# Reshaping a minibinder against a Xenorhabdus toxin-antitoxin protein

The target came from a Xenorhabdus toxin-antitoxin protein: MTTTRLTVWQVIAAALLKRHFGLNLTDTVLCETGTVAALIARGVRPSEAINELVDKYDLIRLNTQVILRSTPYLDIHDELTVIFDSGLADRLFRQTGQ

The starting design was an 80-residue minibinder: SEEELVEELREYLLSIIRFSLKDLEGIEDPEEIEEIVSEYSERDLRILVFQYRRILEYFPMRSIRRVLRIAEEELRRRRA

A model of the two together, with the target as the first chain:
Amino acid sequence: MTTTRLTVWQVIAAALLKRHFGLNLTDTVLCETGTVAALIARGVRPSEAINELVDKYDLIRLNTQVILRSTPYLDIHDELTVIFDSGLADRLFRQTGQ
Amino acid sequence: SEEELVEELREYLLSIIRFSLKDLEGIEDPEEIEEIVSEYSERDLRILVFQYRRILEYFPMRSIRRVLRIAEEELRRRRA
Repeated sequence: MTTTRLTVWQVIAAALLKRHFGLNLTDTVLCETGTVAALIARGVRPSEAINELVDKYDLIRLNTQVILRSTPYLDIHDELTVIFDSGLADRLFRQTGQ
Repeated sequence: SEEELVEELREYLLSIIRFSLKDLEGIEDPEEIEEIVSEYSERDLRILVFQYRRILEYFPMRSIRRVLRIAEEELRRRRA
């Protein structure tokens, strides 16, 4: 498990938590690198890990996006959305001289 | 390093693309792609077109461009 893989996973998770639940990564167990490393080893995506937190803590999804679905759960399209909408892709690719 | 972060994000995005296109995995024939795409709901087609246009800004991939073109034509056909 590389540090960069863990970093990318946690950055995406942090963006999802903030966008949809108003939480910081440090408000959750997902700030713990050992926990995240185990999730990555199991092939668990950030959205799937957060859905486990939704179930465990009955998190209420913020109604701030254009999506009309009435669901507290995230999916892979939510991951794509934060990668592009939060400027994450721009910051990472443009900083390296893309 | 930053180069390693960029490559890891690239690999992560490619893994999402492979998952999103699992029905199309290994399919290069435009007619087969068109048949599969024709089964998608309008909602799923709009999501696919929106997201893959954004992916192409960073990863100019012929396979994604082909699927996108077919999806856009299917949406156009449905509105005719």

The site was largely helical. The binder's first helix ran from target Thr4 and Arg5 across a hydrophobic surface including target Ile76, Ile83 and Leu92. Its third helix lay along target His77, Thr81, Phe84 and Asp85, with one end near the loop carrying target Arg69.

Structures and binding outcomes alike were predicted, and nothing was measured. Each round introduced substitutions into the parent sequence, meaning the best binder so far. Below, residues belong to the binder unless marked as the target's.

## The two contact helices

In round 1, the sequence containing p.Phe19Leu/p.Glu57Arg was predicted to bind the target much more tightly. Leu19, in the first helix, kept the contact that phenylalanine had made with target Ile76 and also reached target Arg45, while nearby Ile16 gained target Glu79. Position 57, in the third helix, had no steady contact before or after, although reversing its charge may have altered longer-range electrostatics. Neither substitution was tested alone, and both entered the parent sequence.

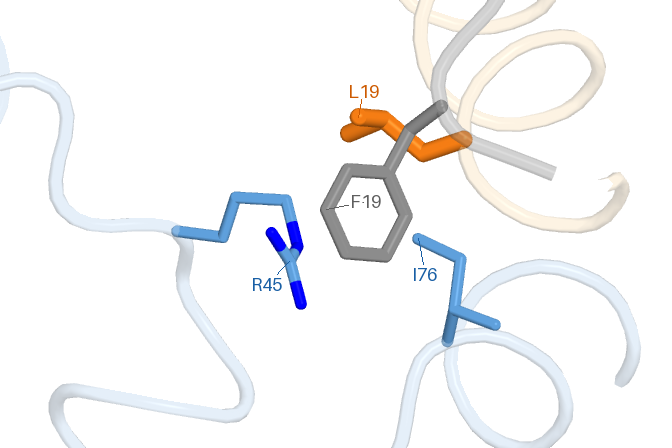
The p.Phe19Leu site beside target Arg45 and Ile76, with the old side chain gray, the new one orange and target residues blue. Only one of the repeated predictions is pictured each time, with dashes for its possible hydrogen bonds; the text counts only contacts that most of the models share.

According to the structural model, p.Leu9Phe/p.Ile16Val/p.Tyr58Val greatly decreased binding in round 2. Phe9 added target Ile83, but Val16 lost target Glu79, and Val58 kept only target Phe93 where tyrosine had also covered target Phe84 and Ala89. The short valines plausibly left too much surface uncovered. The parent sequence stayed.

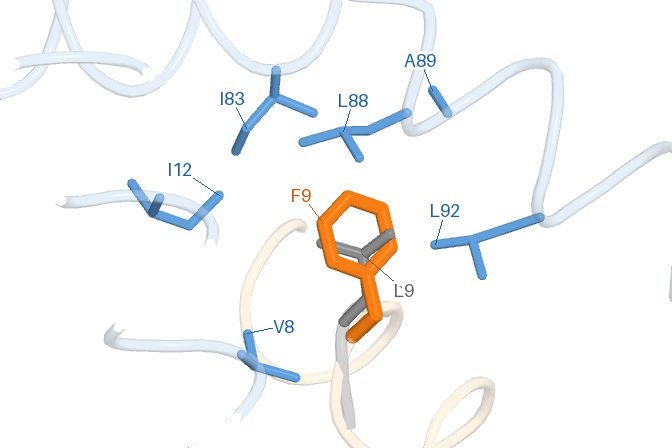
The p.Leu9Phe site among target Val8, Ile12, Ile83, Leu88, Ala89 and Leu92.

In round 3, p.Leu48Phe seemed to hurt predicted binding and was dropped. Neither side chain at this third-helix position touched the target steadily, and Ser20 even gained target Ile76, so the contacts did not explain the loss.

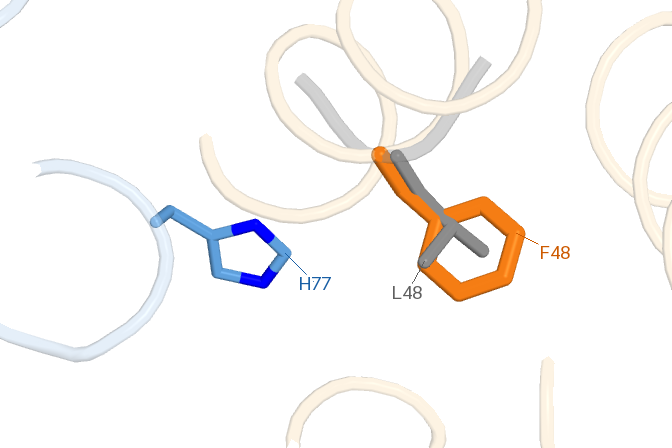
The p.Leu48Phe site with target His77.

After p.Glu2Gln/p.Ile47Thr/p.Arg54Lys in round 4, the predicted affinity was lower. Position 2 exchanged a salt bridge with target Arg91 for a hydrogen bond to target Gln95. Thr47 still met target His77, and Lys54 preserved both the packing against target Phe84 and the salt bridge to target Asp85. The lost charge pair was one possible cause, and none of the substitutions was kept.

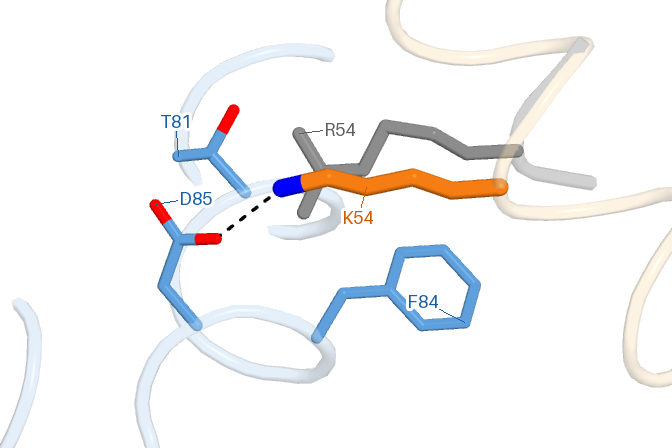
The p.Arg54Lys site with target Thr81, Phe84 and Asp85.

Computationally, the binder carrying p.Ile55Val in round 5 compared favorably with the parent sequence and replaced it. Valine, one carbon smaller, still rested against target Phe84. In the first helix, Leu9 gained target Ile83 and Ser20 gained target Ile76, while Tyr12 lost target Val8. Trimming the third helix may have let the binder settle differently.

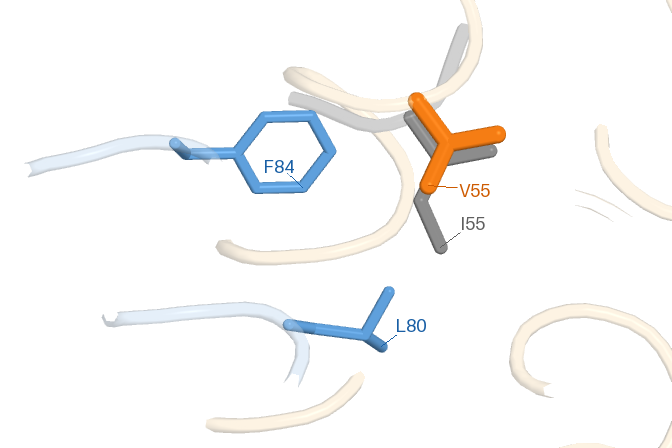
The p.Ile55Val site with target Leu80 and Phe84.

Round 6 left p.Val6Ala with about the predicted affinity of the parent sequence. Alanine still reached target Leu92, suggesting that a small hydrophobic group sufficed here. With no gain, Val6 stayed.

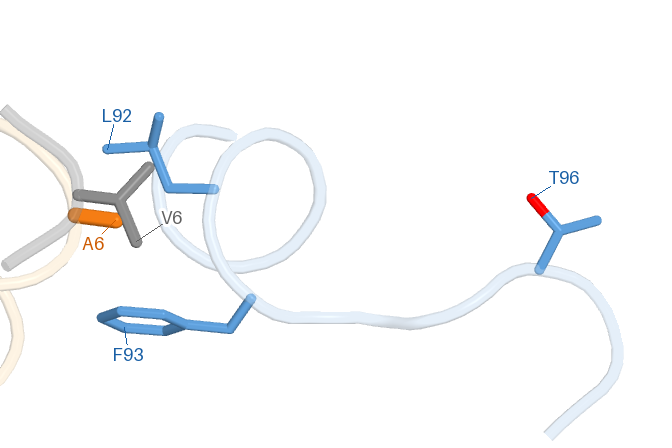
The p.Val6Ala site with target Leu92, Phe93 and Thr96.

## Around target Arg5 and Asp85

In round 7, the sequence containing p.Glu8Asp/p.Arg54Phe/p.Tyr58Met was predicted to bind much more loosely and was set aside. The shorter Asp8 hydrogen-bonded to target Thr4 and the backbone of target Arg5, but lost glutamate's salt bridge to that arginine. Phe54 stayed against target Phe84 with no charge to pair with target Asp85. Met58 lost all of tyrosine's steady contacts, including a hydrogen bond to target Asp90. Any of these losses could have contributed.

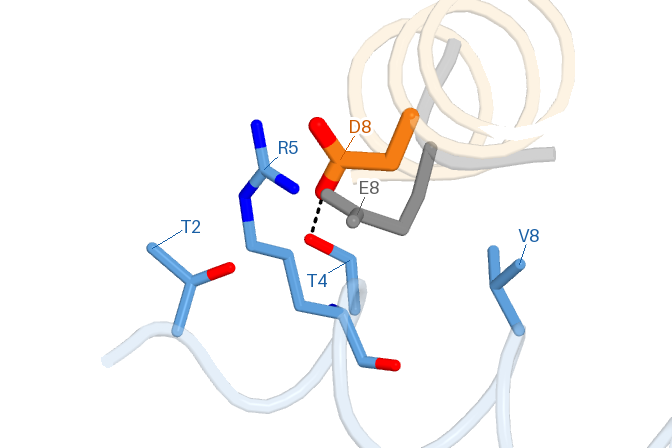
The p.Glu8Asp site with target Thr2, Thr4, Arg5 and Val8.

According to the model, p.Tyr12Val/p.Gln51Asn/p.Arg54Val left binding essentially unaffected in round 8. Val12 touched target Val8 but gave up target Ile12, Ile83 and a hydrogen bond to target Glu79, while Val54 lost the salt bridge to target Asp85. Asn51 kept glutamine's hydrogen bonds to target Thr81 and the backbone of target His77, added one to that histidine's side chain, and packed against target Leu80. These gains may have offset the losses. The parent sequence was unchanged.

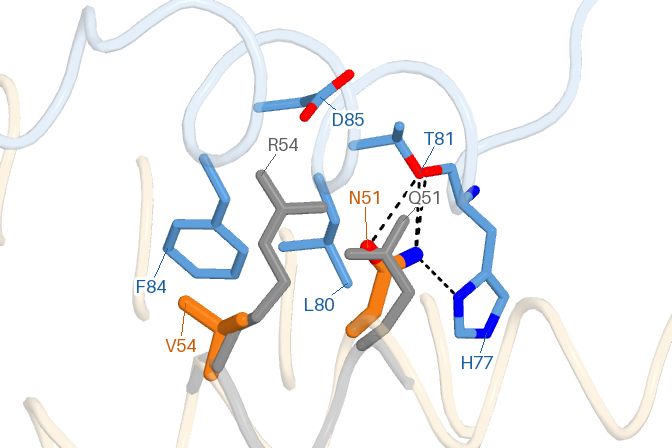
The p.Gln51Asn/p.Arg54Val sites with target His77, Leu80, Thr81, Phe84 and Asp85.

In round 9, p.Phe50Tyr/p.Arg54Asn appeared to hurt predicted binding badly and was discarded. Phe50 had made no steady contact, whereas Tyr50 hydrogen-bonded to target Asp85. Asn54 kept target Phe84 but lost the salt bridge to the same aspartate, and a neutral hydrogen bond may have been a poor replacement.

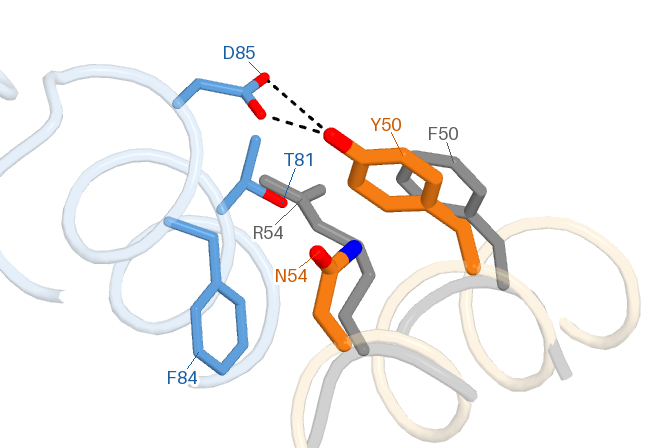
The p.Phe50Tyr/p.Arg54Asn sites with target Thr81, Phe84 and Asp85.

After p.Glu8Met in round 10, the computed affinity was far lower, so Glu8 stayed. Methionine still lay against target Thr4 and Arg5, but lost target Val8 and the salt bridge. Together with the contacts of Asp8, this suggested that the position needed both negative charge and glutamate's reach.

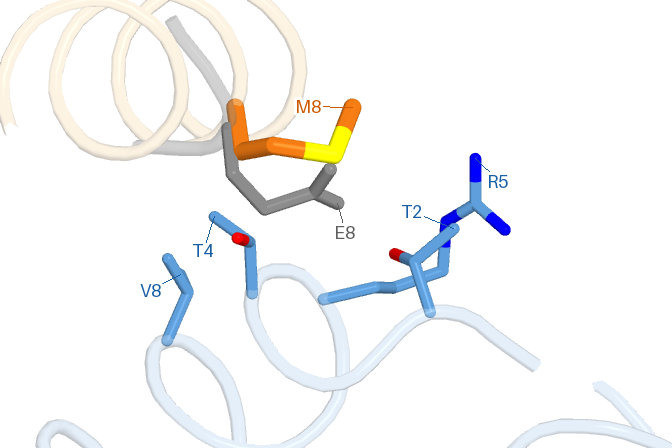
The p.Glu8Met site with target Thr2, Thr4, Arg5 and Val8.

## The hydrophobic face and its charged borders

Computationally, the binder carrying p.Arg10Glu/p.Tyr12Arg/p.Leu19Phe in round 11 compared very unfavorably with the parent sequence, which stayed. It could not be placed reliably on the target, so its contacts were unknown. Previously, Arg10 had leaned on target Phe93, Tyr12 had packed against target Ile12 and Ile83, and Leu19 had grazed target Arg45 and Ile76. Putting a charge beside the isoleucines at position 12 may have been costly.

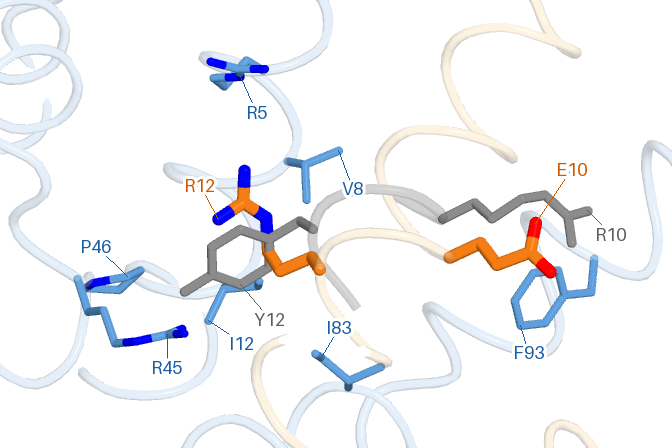
The p.Arg10Glu/p.Tyr12Arg sites with target Arg5, Val8, Ile12, Arg45, Pro46, Ile83 and Phe93.

In round 12, p.Arg43Glu roughly retained the predicted affinity and was not adopted. Arg43, in the third helix, had only brushed target Ile67 and Arg69, and glutamate likewise only skimmed target Arg69. The charges were now complementary, but no salt bridge formed.

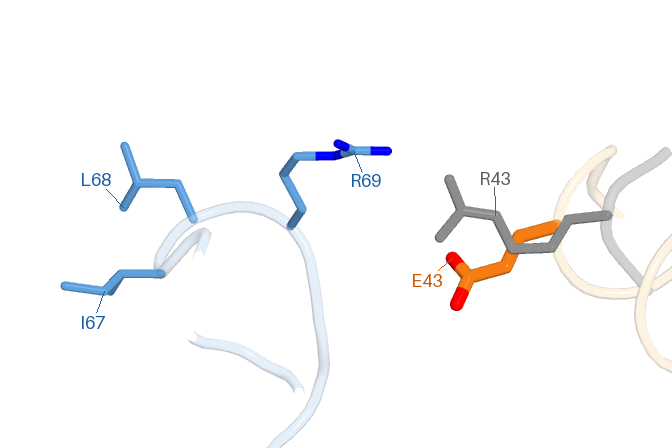
The p.Arg43Glu site with target Ile67, Leu68 and Arg69.

In round 13, the sequence containing p.Glu8Asp/p.Arg10Lys/p.Leu13Gln was predicted to bind far more loosely and was dropped. Asp8 again missed the salt bridge to target Arg5. Lys10 preserved contact with target Phe93, but Gln13 lost that ring and kept only target Ile83. The shortened acid and a polar amide on a hydrophobic surface were both plausible causes.

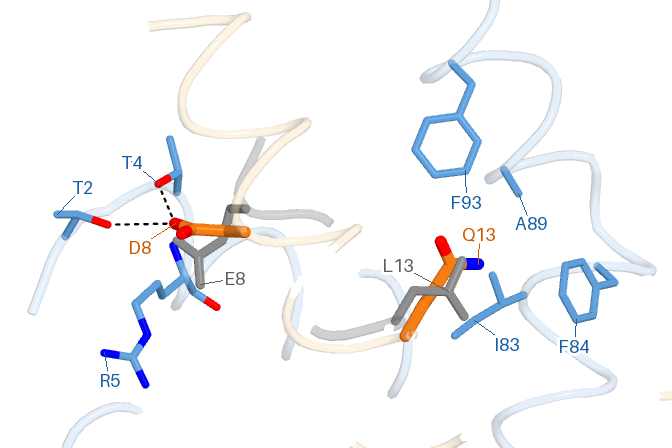
The p.Glu8Asp/p.Leu13Gln sites with target Thr4, Arg5, Ile83, Phe84 and Phe93.

According to the model, p.Arg54Asn alone sharply decreased binding in round 14, and Arg54 stayed. Asparagine touched target Phe84 without the salt bridge to target Asp85, so this substitution could have accounted for round 9. Yet Val54 had lacked the bridge in round 8 at no net cost. Perhaps valine suited the target's aromatic ring better, or its companion substitutions compensated.

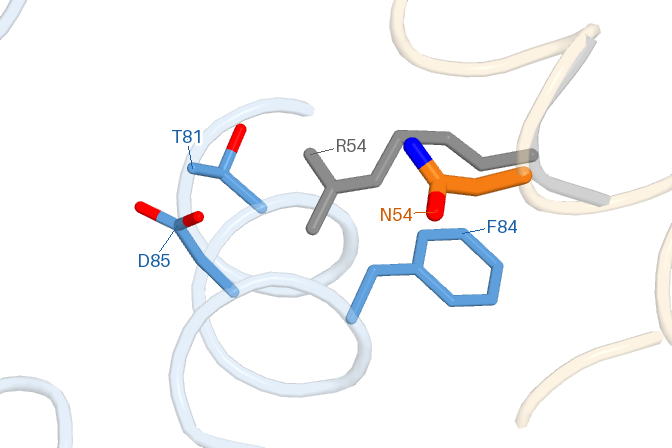
The p.Arg54Asn site with target Thr81, Phe84 and Asp85.

## The target's Arg69 loop and amino terminus

In round 15, p.Glu4Asn/p.Arg43Glu/p.Gln51Asn seemed to help predicted binding and became part of the parent sequence. Position 4 only grazed target Thr4 before and after. Glu43 now formed a salt bridge with target Arg69 and hydrogen bonds to target Ser70, while Asn51 again bonded to target His77 and Thr81 and packed against target Leu80. Ile47 gained target Ile67 and Arg69, and Leu48 reached target His77.

Because Glu43 alone had been neutral, the shorter Asn51 may have drawn the third helix close enough for it to engage the loop. That remained an inference, since the three substitutions came together.

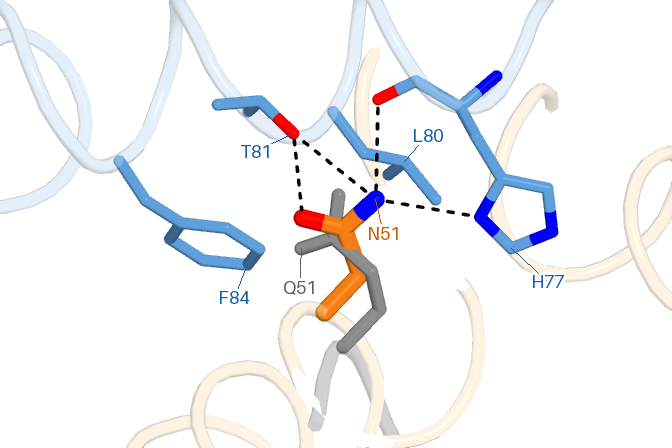
The p.Gln51Asn site with target His77, Leu80, Thr81 and Phe84.

After p.Val6Ala/p.Phe50Tyr in round 16, the expected affinity was about the same, and neither was kept. Ala6 made only faint contact with target Leu92. Tyr50 kept phenylalanine's contact with target Ile67 and added target Val66 and a hydrogen bond to target Asp85, without net benefit.

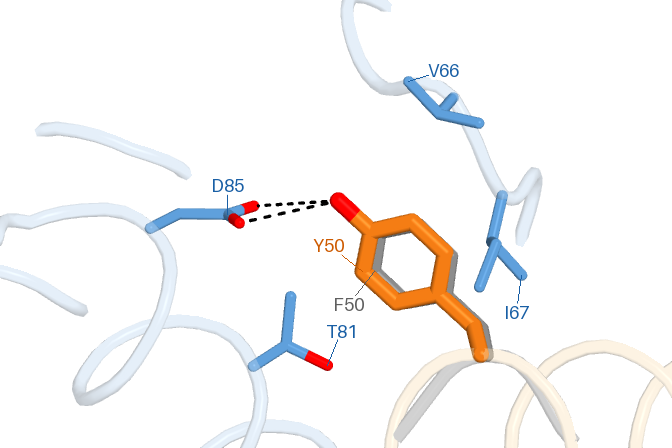
The p.Phe50Tyr site with target Val66, Ile67, Thr81 and Asp85.

Computationally, the binder carrying p.Leu5Ser in round 17 compared unfavorably with the parent sequence, so Leu5 stayed. Leucine had covered target Thr4, Thr7 and Val8, whereas serine offered only a hydrogen bond to target Thr4. Nearby Glu8 also lost packing. Hydrophobic bulk probably helped seat this end of the first helix.

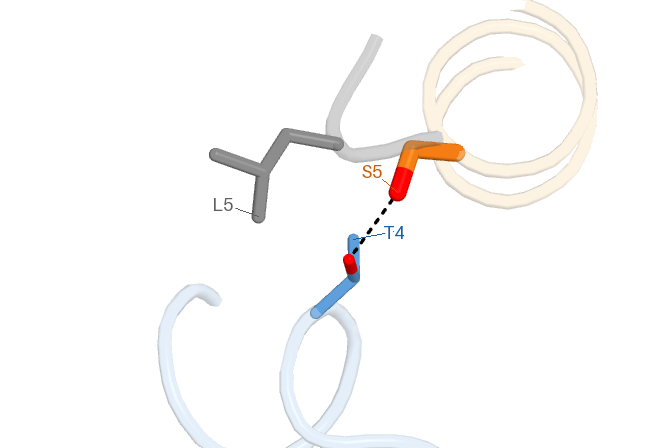
The p.Leu5Ser site with target Thr4, the old binder overlaid on the new pose.

In round 18, p.Phe50Tyr alone retained about the same predicted affinity and was not adopted. The ring still met target Ile67, and its hydroxyl bonded to target Asp85. That bond may only have repaid the cost of removing water from both groups.

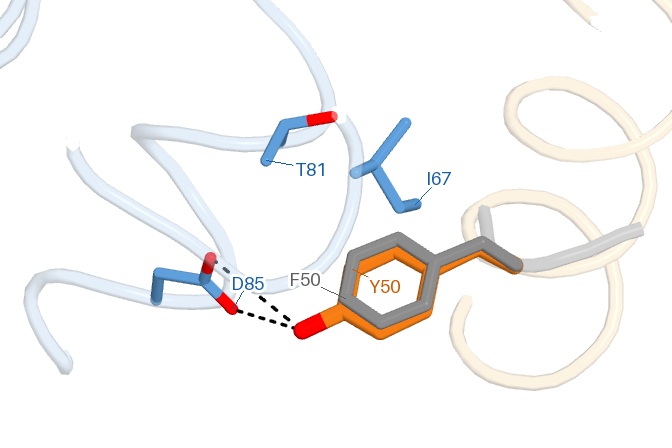
The p.Phe50Tyr site with target Ile67, Thr81 and Asp85.

## The whole interface

The best design came from round 15, carried p.Glu4Asn/p.Phe19Leu/p.Arg43Glu/p.Gln51Asn/p.Ile55Val/p.Glu57Arg, and was predicted to bind far better than the start: SEENLVEELREYLLSIIRLSLKDLEGIEDPEEIEEIVSEYSEEDLRILVFNYRRVLRYFPMRSIRRVLRIAEEELRRRRA

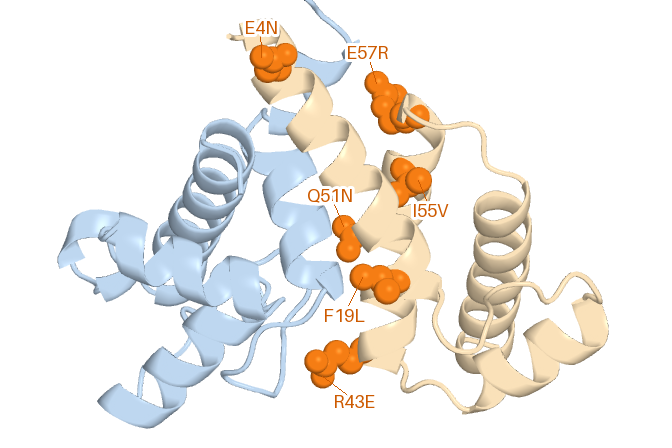
The final complex, with the target pale blue, the binder pale orange and side chains that differ from the start as orange spheres.

Along the first helix, the predictions favored a full-sized hydrophobic residue at position 5 and glutamate at 8, long enough to pair with target Arg5. Leu9, Leu13, Ile16 and Leu19 covered the hydrophobic face, joined by Tyr12, which could give way to valine in one combination.

Along the third helix, they favored arginine at 54 against target Phe84 and Asp85, compact valine at 55, and tyrosine at 58, although that tyrosine was only ever replaced alongside other residues. Glu43 at the target's Arg69 loop and Asn51 at target His77 and Thr81 were favored in combination, with Asn4 also present.

The predictions argued against serine at 5, methionine at 8, phenylalanine at 48 and asparagine at 54, and less directly against aspartate at 8, arginine at 12 and glutamine at 13. Overall, they favored preserving hydrophobic coverage and well-placed charge pairs over simply adding a hydrogen bond.